The target was YoeB, a putative mRNA interferase from Pseudomonadota.

Target sequence: MRILKLTTNAKQELANWKQTNIKRYNKIKRMLEQICMTPKIGIGKPEALKYEWTGYWSRRIDRENRLVYRFDDNYIYLVQAKGHYPNPPDKSVM

Starting nanobody, numbered sequentially along the chain: QVQLVESGGGLVQAEGSLRLSCLVSGDFFDLYTVGWYRQAPGKQREFVARILLAGRIEYADSVRGRFTISKDNSKKTLYLQMGSLQPEDTAVYYCRLLLFGDYWGQGTQVTVSS

Predicted structure:
């Protein structure tokens, strides 16, 4: 099982969910548990992203919102917890 | 930024029990991987127990069945209930938090006498 890490962006988005929609926040927590156990398999239609996002994966929170993450053998790096597939940030920052 | 305060260490006789606590400041306690490590004199720091996301629990083989890790999200407190204590459990016990960064407490001494 991999250990969860958050970017500053993901932290802010999770804080917003916790304040405004606790039901969705709790669904996201269950999804994060599955991601930490099996990063390529589980709820939310896991999908490997391509092009600028190669090496990242997504899961569907709902129609409008996605989790976006990458992983290595030890960690899950959650970079997004709200909105559709992002326009990529400057890769030199990531 | 995140602060950890361990307590509950002390001197106890073999076969005794002790309960350690770690009080945590800050948000998102429910998302941290939280755990206990220990360091005996002259040895490397070793894993004891941890709680991962959604309450999944892992123990070192040397403490399984004798120690119980738990947490209280409302009090932001991590616990270690130690039973059937033996002299080889003598160590400084550290709490550890991992999510945004890697945070360690100052340690609390546990001494088990025969």
């Amino acid at each position: 099982m991999r250990i969860l890490k958050l970017t500053t962006n993901a932290k802010q988005e999770l804080a917003n969910w916790k304040q405004t929609n606790i039901k969705r926040y709790n669904k996201i927590k269950r999804m994060l548990e599955q991601i930490c156990m099996t990063p390529k398999i589980g709820i939310g239609k896991p999908e490997a992203l391509k092009y600028e996002w190669t090496g990242y994966w997504s899961r569907r929170i709902d129609r409008e919102n996605r989790l976006v993450y990458r992983f290595d053998d030890n960690y899950i790096y959650l970079v997004q917890a709200k909105g559709h597939y992002p326009n990529p940030p400057d890769k030199s920052v990531m | 930024q995140v602060q950890l305060v361990e307590s509950g260490g002390g001197l106890v006789q073999a076969e005794g029990s002790l309960r350690l606590s770690c009080l945590v400041s800050g948000d998102f306690f429910d998302l941290y991987t939280v755990g206990w490590y220990r360091q005996a004199p002259g040895k490397q720091r070793e894993f004891v127990a941890r709680i991962l996301l959604a309450g999944r629990i892992e123990y070192a083989d040397s403490v399984r069945g004798r120690f119980t890790i738990s947490k209280d999200n409302s009090k932001k407190t991590l616990y270690l209930q130690m039973g059937s204590l033996q002299p080889e459990d003598t160590a400084v016990y550290y709490c550890r938090l991992l999510l945004f960064g890697d945070y360690w407490g100052q340690g609390t001494q546990v001494t088990v006498s025969s």

Every structure and binding effect here was predicted by evaluating computer-built interfaces, and none was measured.

The first design carried D30R in CDR1 and was expected to bind less avidly than the starting nanobody. The binder's Asp30 had formed salt bridges with the target's Lys18 and Lys29 and a hydrogen bond to its Tyr25. Arginine could not be placed reliably, probably because it brought positive charge to a positive patch.

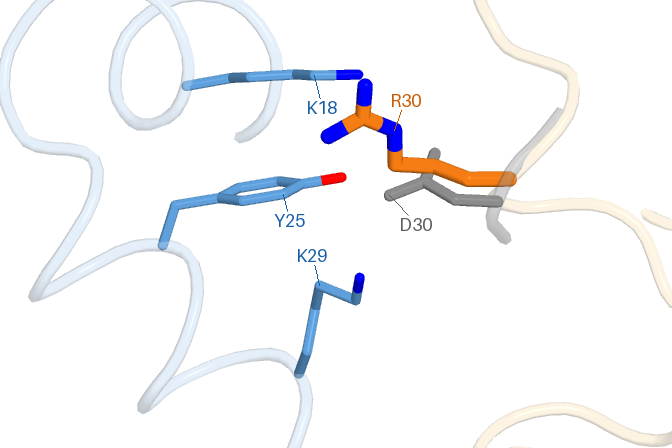
D30R laid onto the earlier pose near Lys18, Tyr25 and Lys29, with the old side chain gray, the new one orange and target residues blue. In every panel, a dashed line is a polar contact in that particular model; the text follows the consensus of the predictions, so the two can differ.

For D30E+F100D, the predicted effect on binding was strongly favorable. Glu30 kept the links to the target's Lys18 and Tyr25, though not to Lys29. In CDR3, Phe100 had rested against the target's Leu6 and Lys11, whereas Asp100 formed a salt bridge with that lysine. Charge pairing plausibly helped, although neither substitution was tested alone. This became the working design.

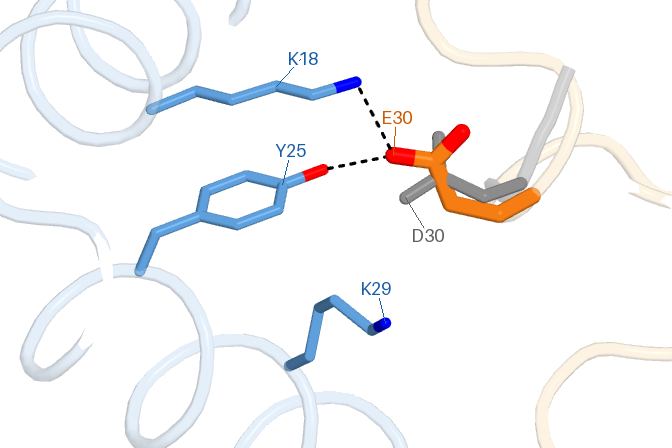
D30E beside the target's Lys18, Tyr25 and Lys29.

In models of the complex, the L53Y+L99V variant bound far less favorably than the working design. Leu53 in CDR2 had leaned on the target's helical Leu32 and Glu33. Leu99 in CDR3 had met the target's strand at Leu4 and Leu6, with a backbone hydrogen bond to the latter. The variant had no trustworthy pose, so the blame could not be divided.

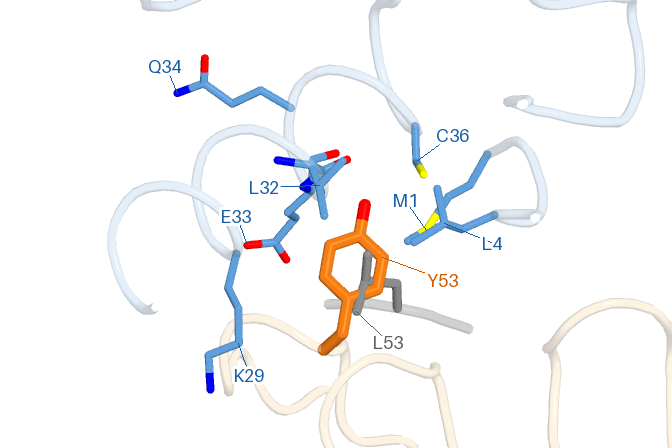
L53Y near the target's Lys29, Leu32, Glu33 and Cys36.

With E30D+L99N present, the binder's hold was predicted to loosen greatly. Asp30 traded the target's Lys18 for Lys29 as its salt-bridge partner. Asn99 only grazed the target's Leu4 and lost Leu6, suggesting that a polar side chain suited these leucines poorly.

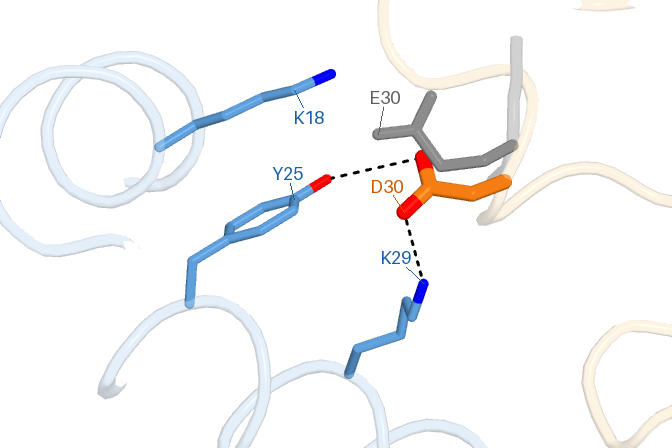
E30D beside the target's Lys18, Tyr25 and Lys29.

T33V+A54H was likely, by the predictions, to be very detrimental to binding. In CDR1, Val33 touched the target's Ile3 just as threonine had. In CDR2, Ala54 had touched only the target's Glu33, while histidine also reached Met1 and Met37. Contacts elsewhere slipped, including the binder's Phe28 against the target's Tyr25, so the added bulk may have disturbed the fit.

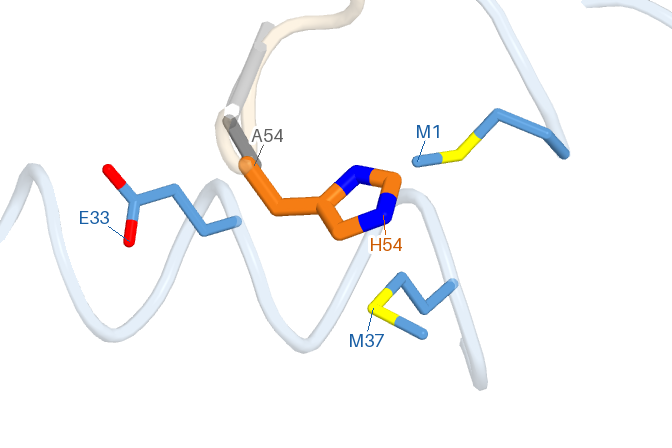
A54H among the target's Met1, Glu33 and Met37.

The binder with E30D+L99P was expected to bind far less avidly than the working design. Asp30 again paired with the target's Lys29 instead of Lys18. Pro99 merely brushed the target's Leu4, and the backbone bond to Leu6 vanished. Proline lacks an amide hydrogen and restricts the backbone, which probably made it awkward beside a strand.

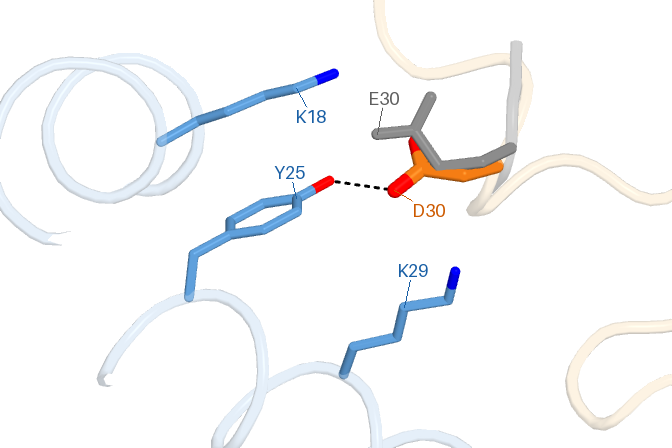
E30D with the target's Lys18, Tyr25 and Lys29.

For L99F alone, the forecast was strongly unfavorable. The ring lay against the target's Leu6 and Lys11, giving up leucine's contact with Leu4 and its backbone bond to Leu6. The binder's Phe28, Thr33 and Leu98 each lost a contact too. In this setting, the larger side chain apparently did not settle into leucine's place.

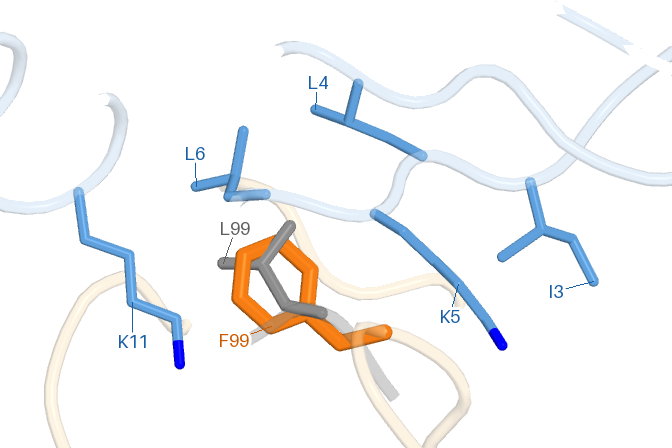
L99F by the target's Leu4, Leu6 and Lys11.

In the modelled complex, the A54F variant bound less favorably than the working design. Like histidine, phenylalanine reached beyond the target's Glu33 to Met1 and Met37. Extra contact again brought no reward, which suggested that this spot preferred a small residue.

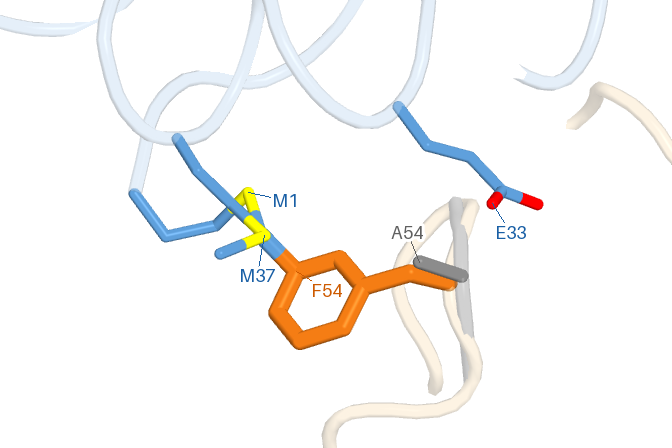
A54F among the target's Met1, Glu33 and Met37.

Once R56F+L99V was introduced, the computed hold loosened. Arg56 in CDR2 had touched the target's Met1, and phenylalanine added Met37. Val99, however, lost the target's Leu4 and Leu6 and only skimmed Lys5. Valine may have been too short to cover the leucines, though its effect was not isolated.

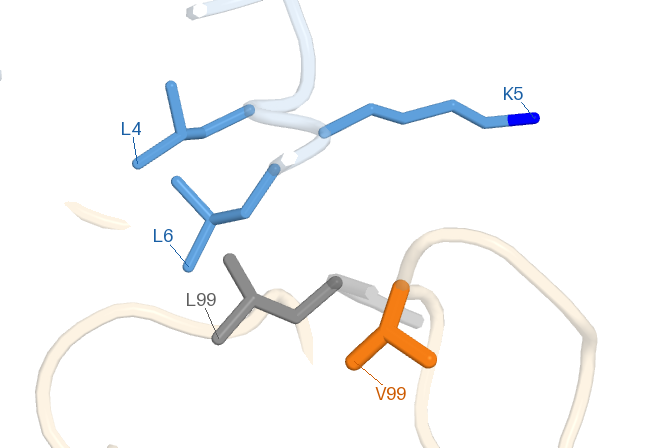
L99V along the target's Leu4, Lys5 and Leu6.

L98P, in CDR3, was predicted to be highly detrimental. Leu98 had contacted the target's Ile3 and Lys5, and proline kept only Ile3. The binder's neighboring Leu99 also lost its grip on the target's Leu4 and Leu6, backbone bond included, as though proline had bent the loop away from the strand.

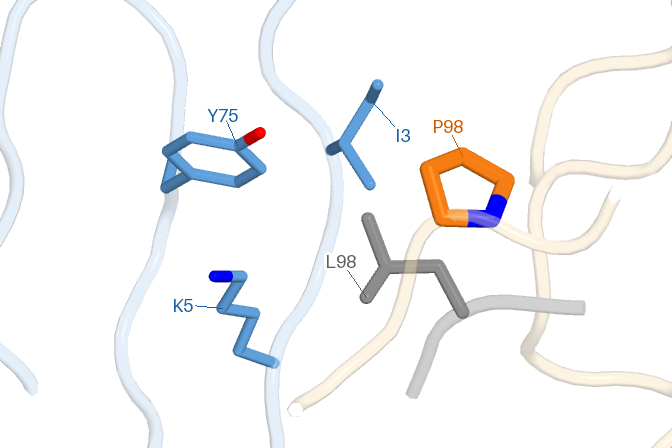
L98P near the target's Ile3, Lys5 and Tyr75.

The binder with F28D, in CDR1, was expected to bind more avidly than the working design, and replaced it. Phe28 had spread across the target's Lys11, Leu14, Ala15 and Tyr25, whereas aspartate hardly reached Lys11. The pose shifted, bringing the binder's Glu30 snugly against the target's Lys18, Thr33 against Met1 and Leu52 against Glu33. Aspartate's own contacts did not explain the gain, which may have come from the new pose or from negative charge near the lysines.

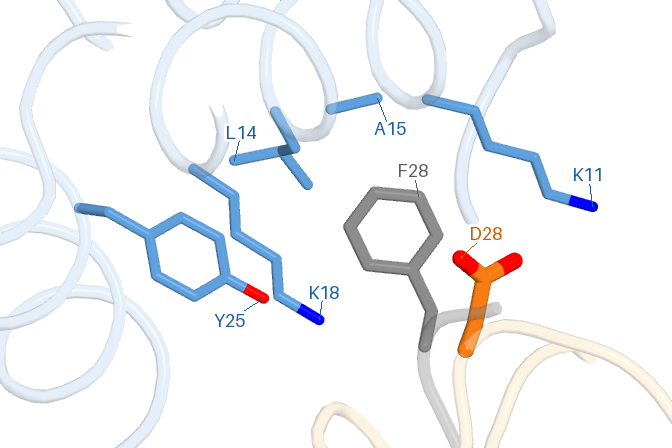
F28D near the target's Lys11, Leu14, Ala15, Lys18 and Tyr25.

For E58N+L99F, the predicted effect was unfavorable. Position 58 in CDR2 had no lasting target contact with either residue, and Phe99 now covered the target's Leu4 and Leu6 as leucine did. The binder's Asp28 took over the salt bridge to the target's Lys11, while Asp100 turned to Lys5 and lost a hydrogen bond to the Leu6 backbone. These exchanges did not clearly account for the decline.

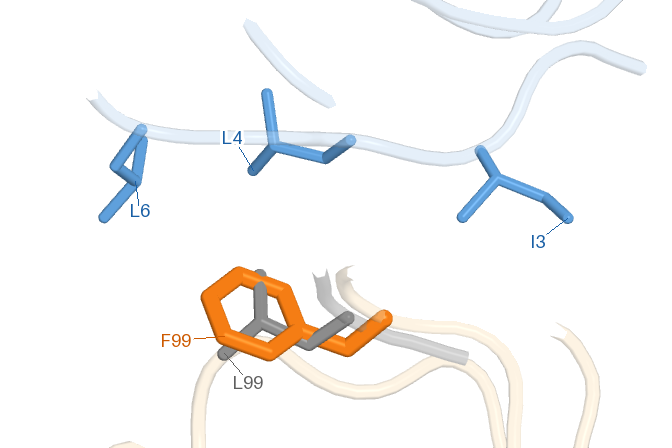
L99F beside the target's Ile3, Leu4 and Leu6.

In models, the E30Y+T33G variant bound far less favorably than the working design, and its placement was uncertain. Tyrosine removed the charge with which Glu30 had engaged the target's Lys18, while glycine removed the side chain that had touched the target's Met1. Either loss could have mattered.

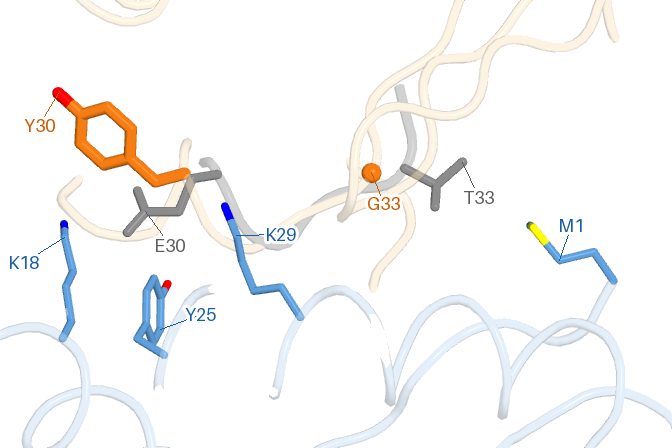
E30Y+T33G near the target's Met1, Lys18, Tyr25 and Lys29.

With D100K in place, the hold was predicted to loosen sharply. Lys100 kept the backbone hydrogen bond to the target's Leu4 but lost aspartate's bond to the Leu6 backbone. The salt bridge with the target's Lys11 gave way to adjacent positive charges, so repulsion was a likely cause.

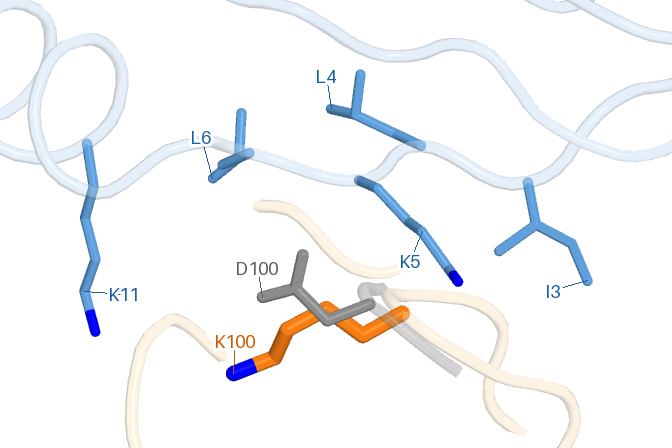
D100K along the target's Leu4, Lys5, Leu6 and Lys11.

E30D+V34L was predicted to be roughly neutral, and the working design stayed. Asp30 kept glutamate's links to the target's Lys18 and Tyr25 and added Lys29. Position 34 in CDR1 made no consistent target contact before or after. Either acid thus seemed acceptable at 30, pointing to position 99 as the likelier culprit in the earlier E30D pairs.

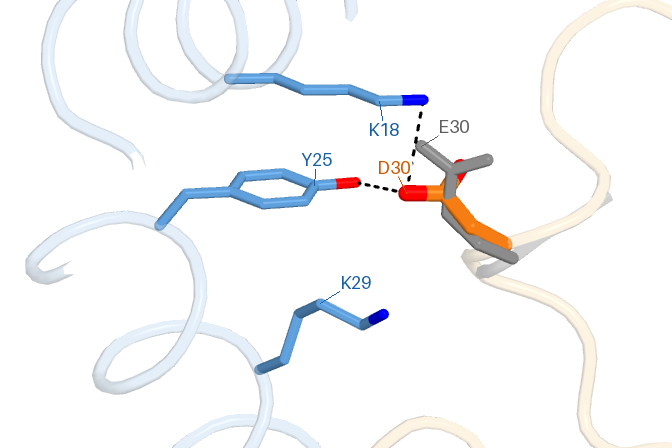
E30D among the target's Lys18, Tyr25 and Lys29.

The binder with V34L+L99F was expected to bind more avidly, and became the working design. Leu34 still had no stable contact, and Phe99 retained the target's Leu4 and Leu6. The binder's Asp28 paired with the target's Lys11 in place of Asp100, Glu30 gained a backbone hydrogen bond with Lys29, and Leu52 reached Met37. Much of this had also appeared with E58N+L99F, so contacts alone did not explain the improvement. Leu34 may have supported the loops from within, but the credit belonged to the pair.

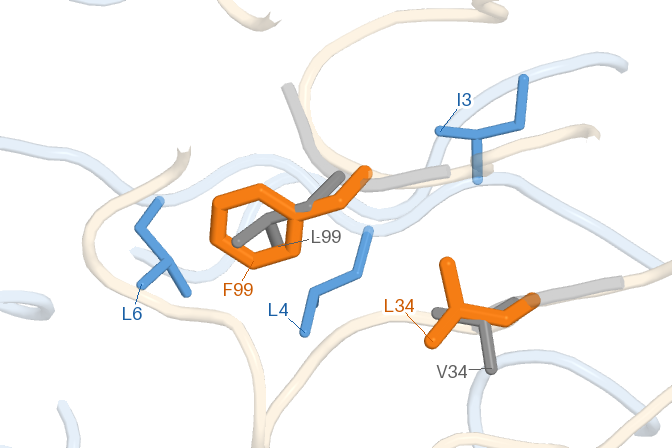
V34L+L99F with the target's Ile3, Leu4 and Leu6.

For L53P+F99L, the computed effect was strongly unfavorable. Leu99 still met the target's Leu4 and Leu6. Leu53, however, had nestled against the target's Lys29, Leu32 and Glu33, and proline lost Leu32 and scarcely met the others. Losing this purchase on the helix probably contributed.

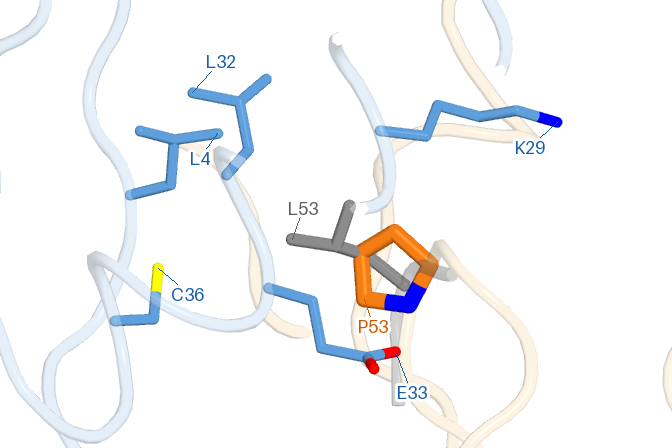
L53P near the target's Lys29, Leu32 and Glu33.

In the modelled complex, the L31D+L53M variant bound far less favorably than the working design. Leu31 in CDR1 had rested on the target's Lys29, while aspartate formed salt bridges with Lys18 and Lys29 and a hydrogen bond to Tyr25. Met53 kept the target's Leu32 and Glu33 but traded Lys29 for Leu4. Meanwhile, the binder's Asp28 left the target's Lys11 for Lys18, and Asp100 lost Lys5. The acids may have been competing for the same lysines, though methionine could also have been responsible.

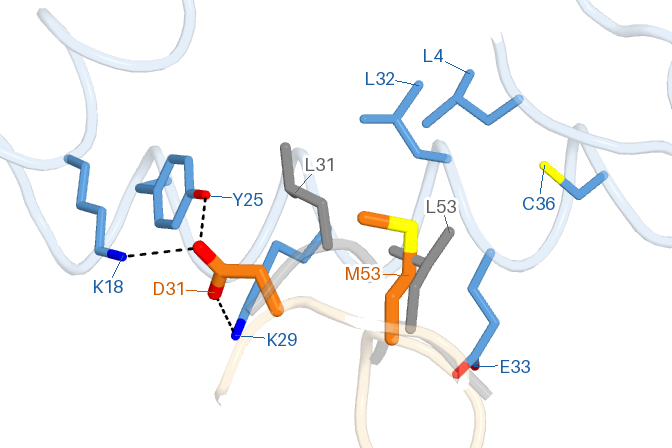
L31D+L53M near the target's Leu4, Lys18, Tyr25, Lys29, Leu32 and Glu33.

The best design overall therefore carried F28D+D30E+V34L+L99F+F100D. It had a confidently modelled interface and was predicted to bind far better than the starting nanobody.

Final sequence: QVQLVESGGGLVQAEGSLRLSCLVSGDDFELYTLGWYRQAPGKQREFVARILLAGRIEYADSVRGRFTISKDNSKKTLYLQMGSLQPEDTAVYYCRLLFDGDYWGQGTQVTVSS

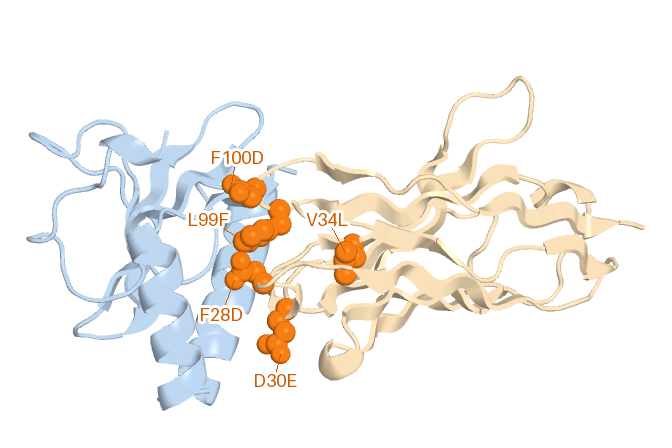
The final complex, with the target pale blue, the binder pale orange and side chains that differ from the start as orange spheres.

For this target, the predictions favored well-placed acids facing its lysines: the binder's Asp28 toward Lys11, glutamate or aspartate at 30 toward Lys18 and Lys29, and Asp100 toward Lys5 or Lys11. They also favored hydrophobic side chains along the target's strand, with Leu98 on Ile3 and a sizeable residue at 99 across Leu4 and Leu6. Leucine served there, while phenylalanine came out ahead only alongside Asp28 and Leu34. Against the target's helix from Lys29 to Met37, the preferred design kept Leu31, Leu52, Leu53 and a small Ala54.

The predictions disfavored positive charge at 30 or 100, a ring at 54 and proline at 98. Designs with proline at 53 or 99, a short or polar residue at 99, or an extra acid at 31 also fared poorly, though each carried a second substitution.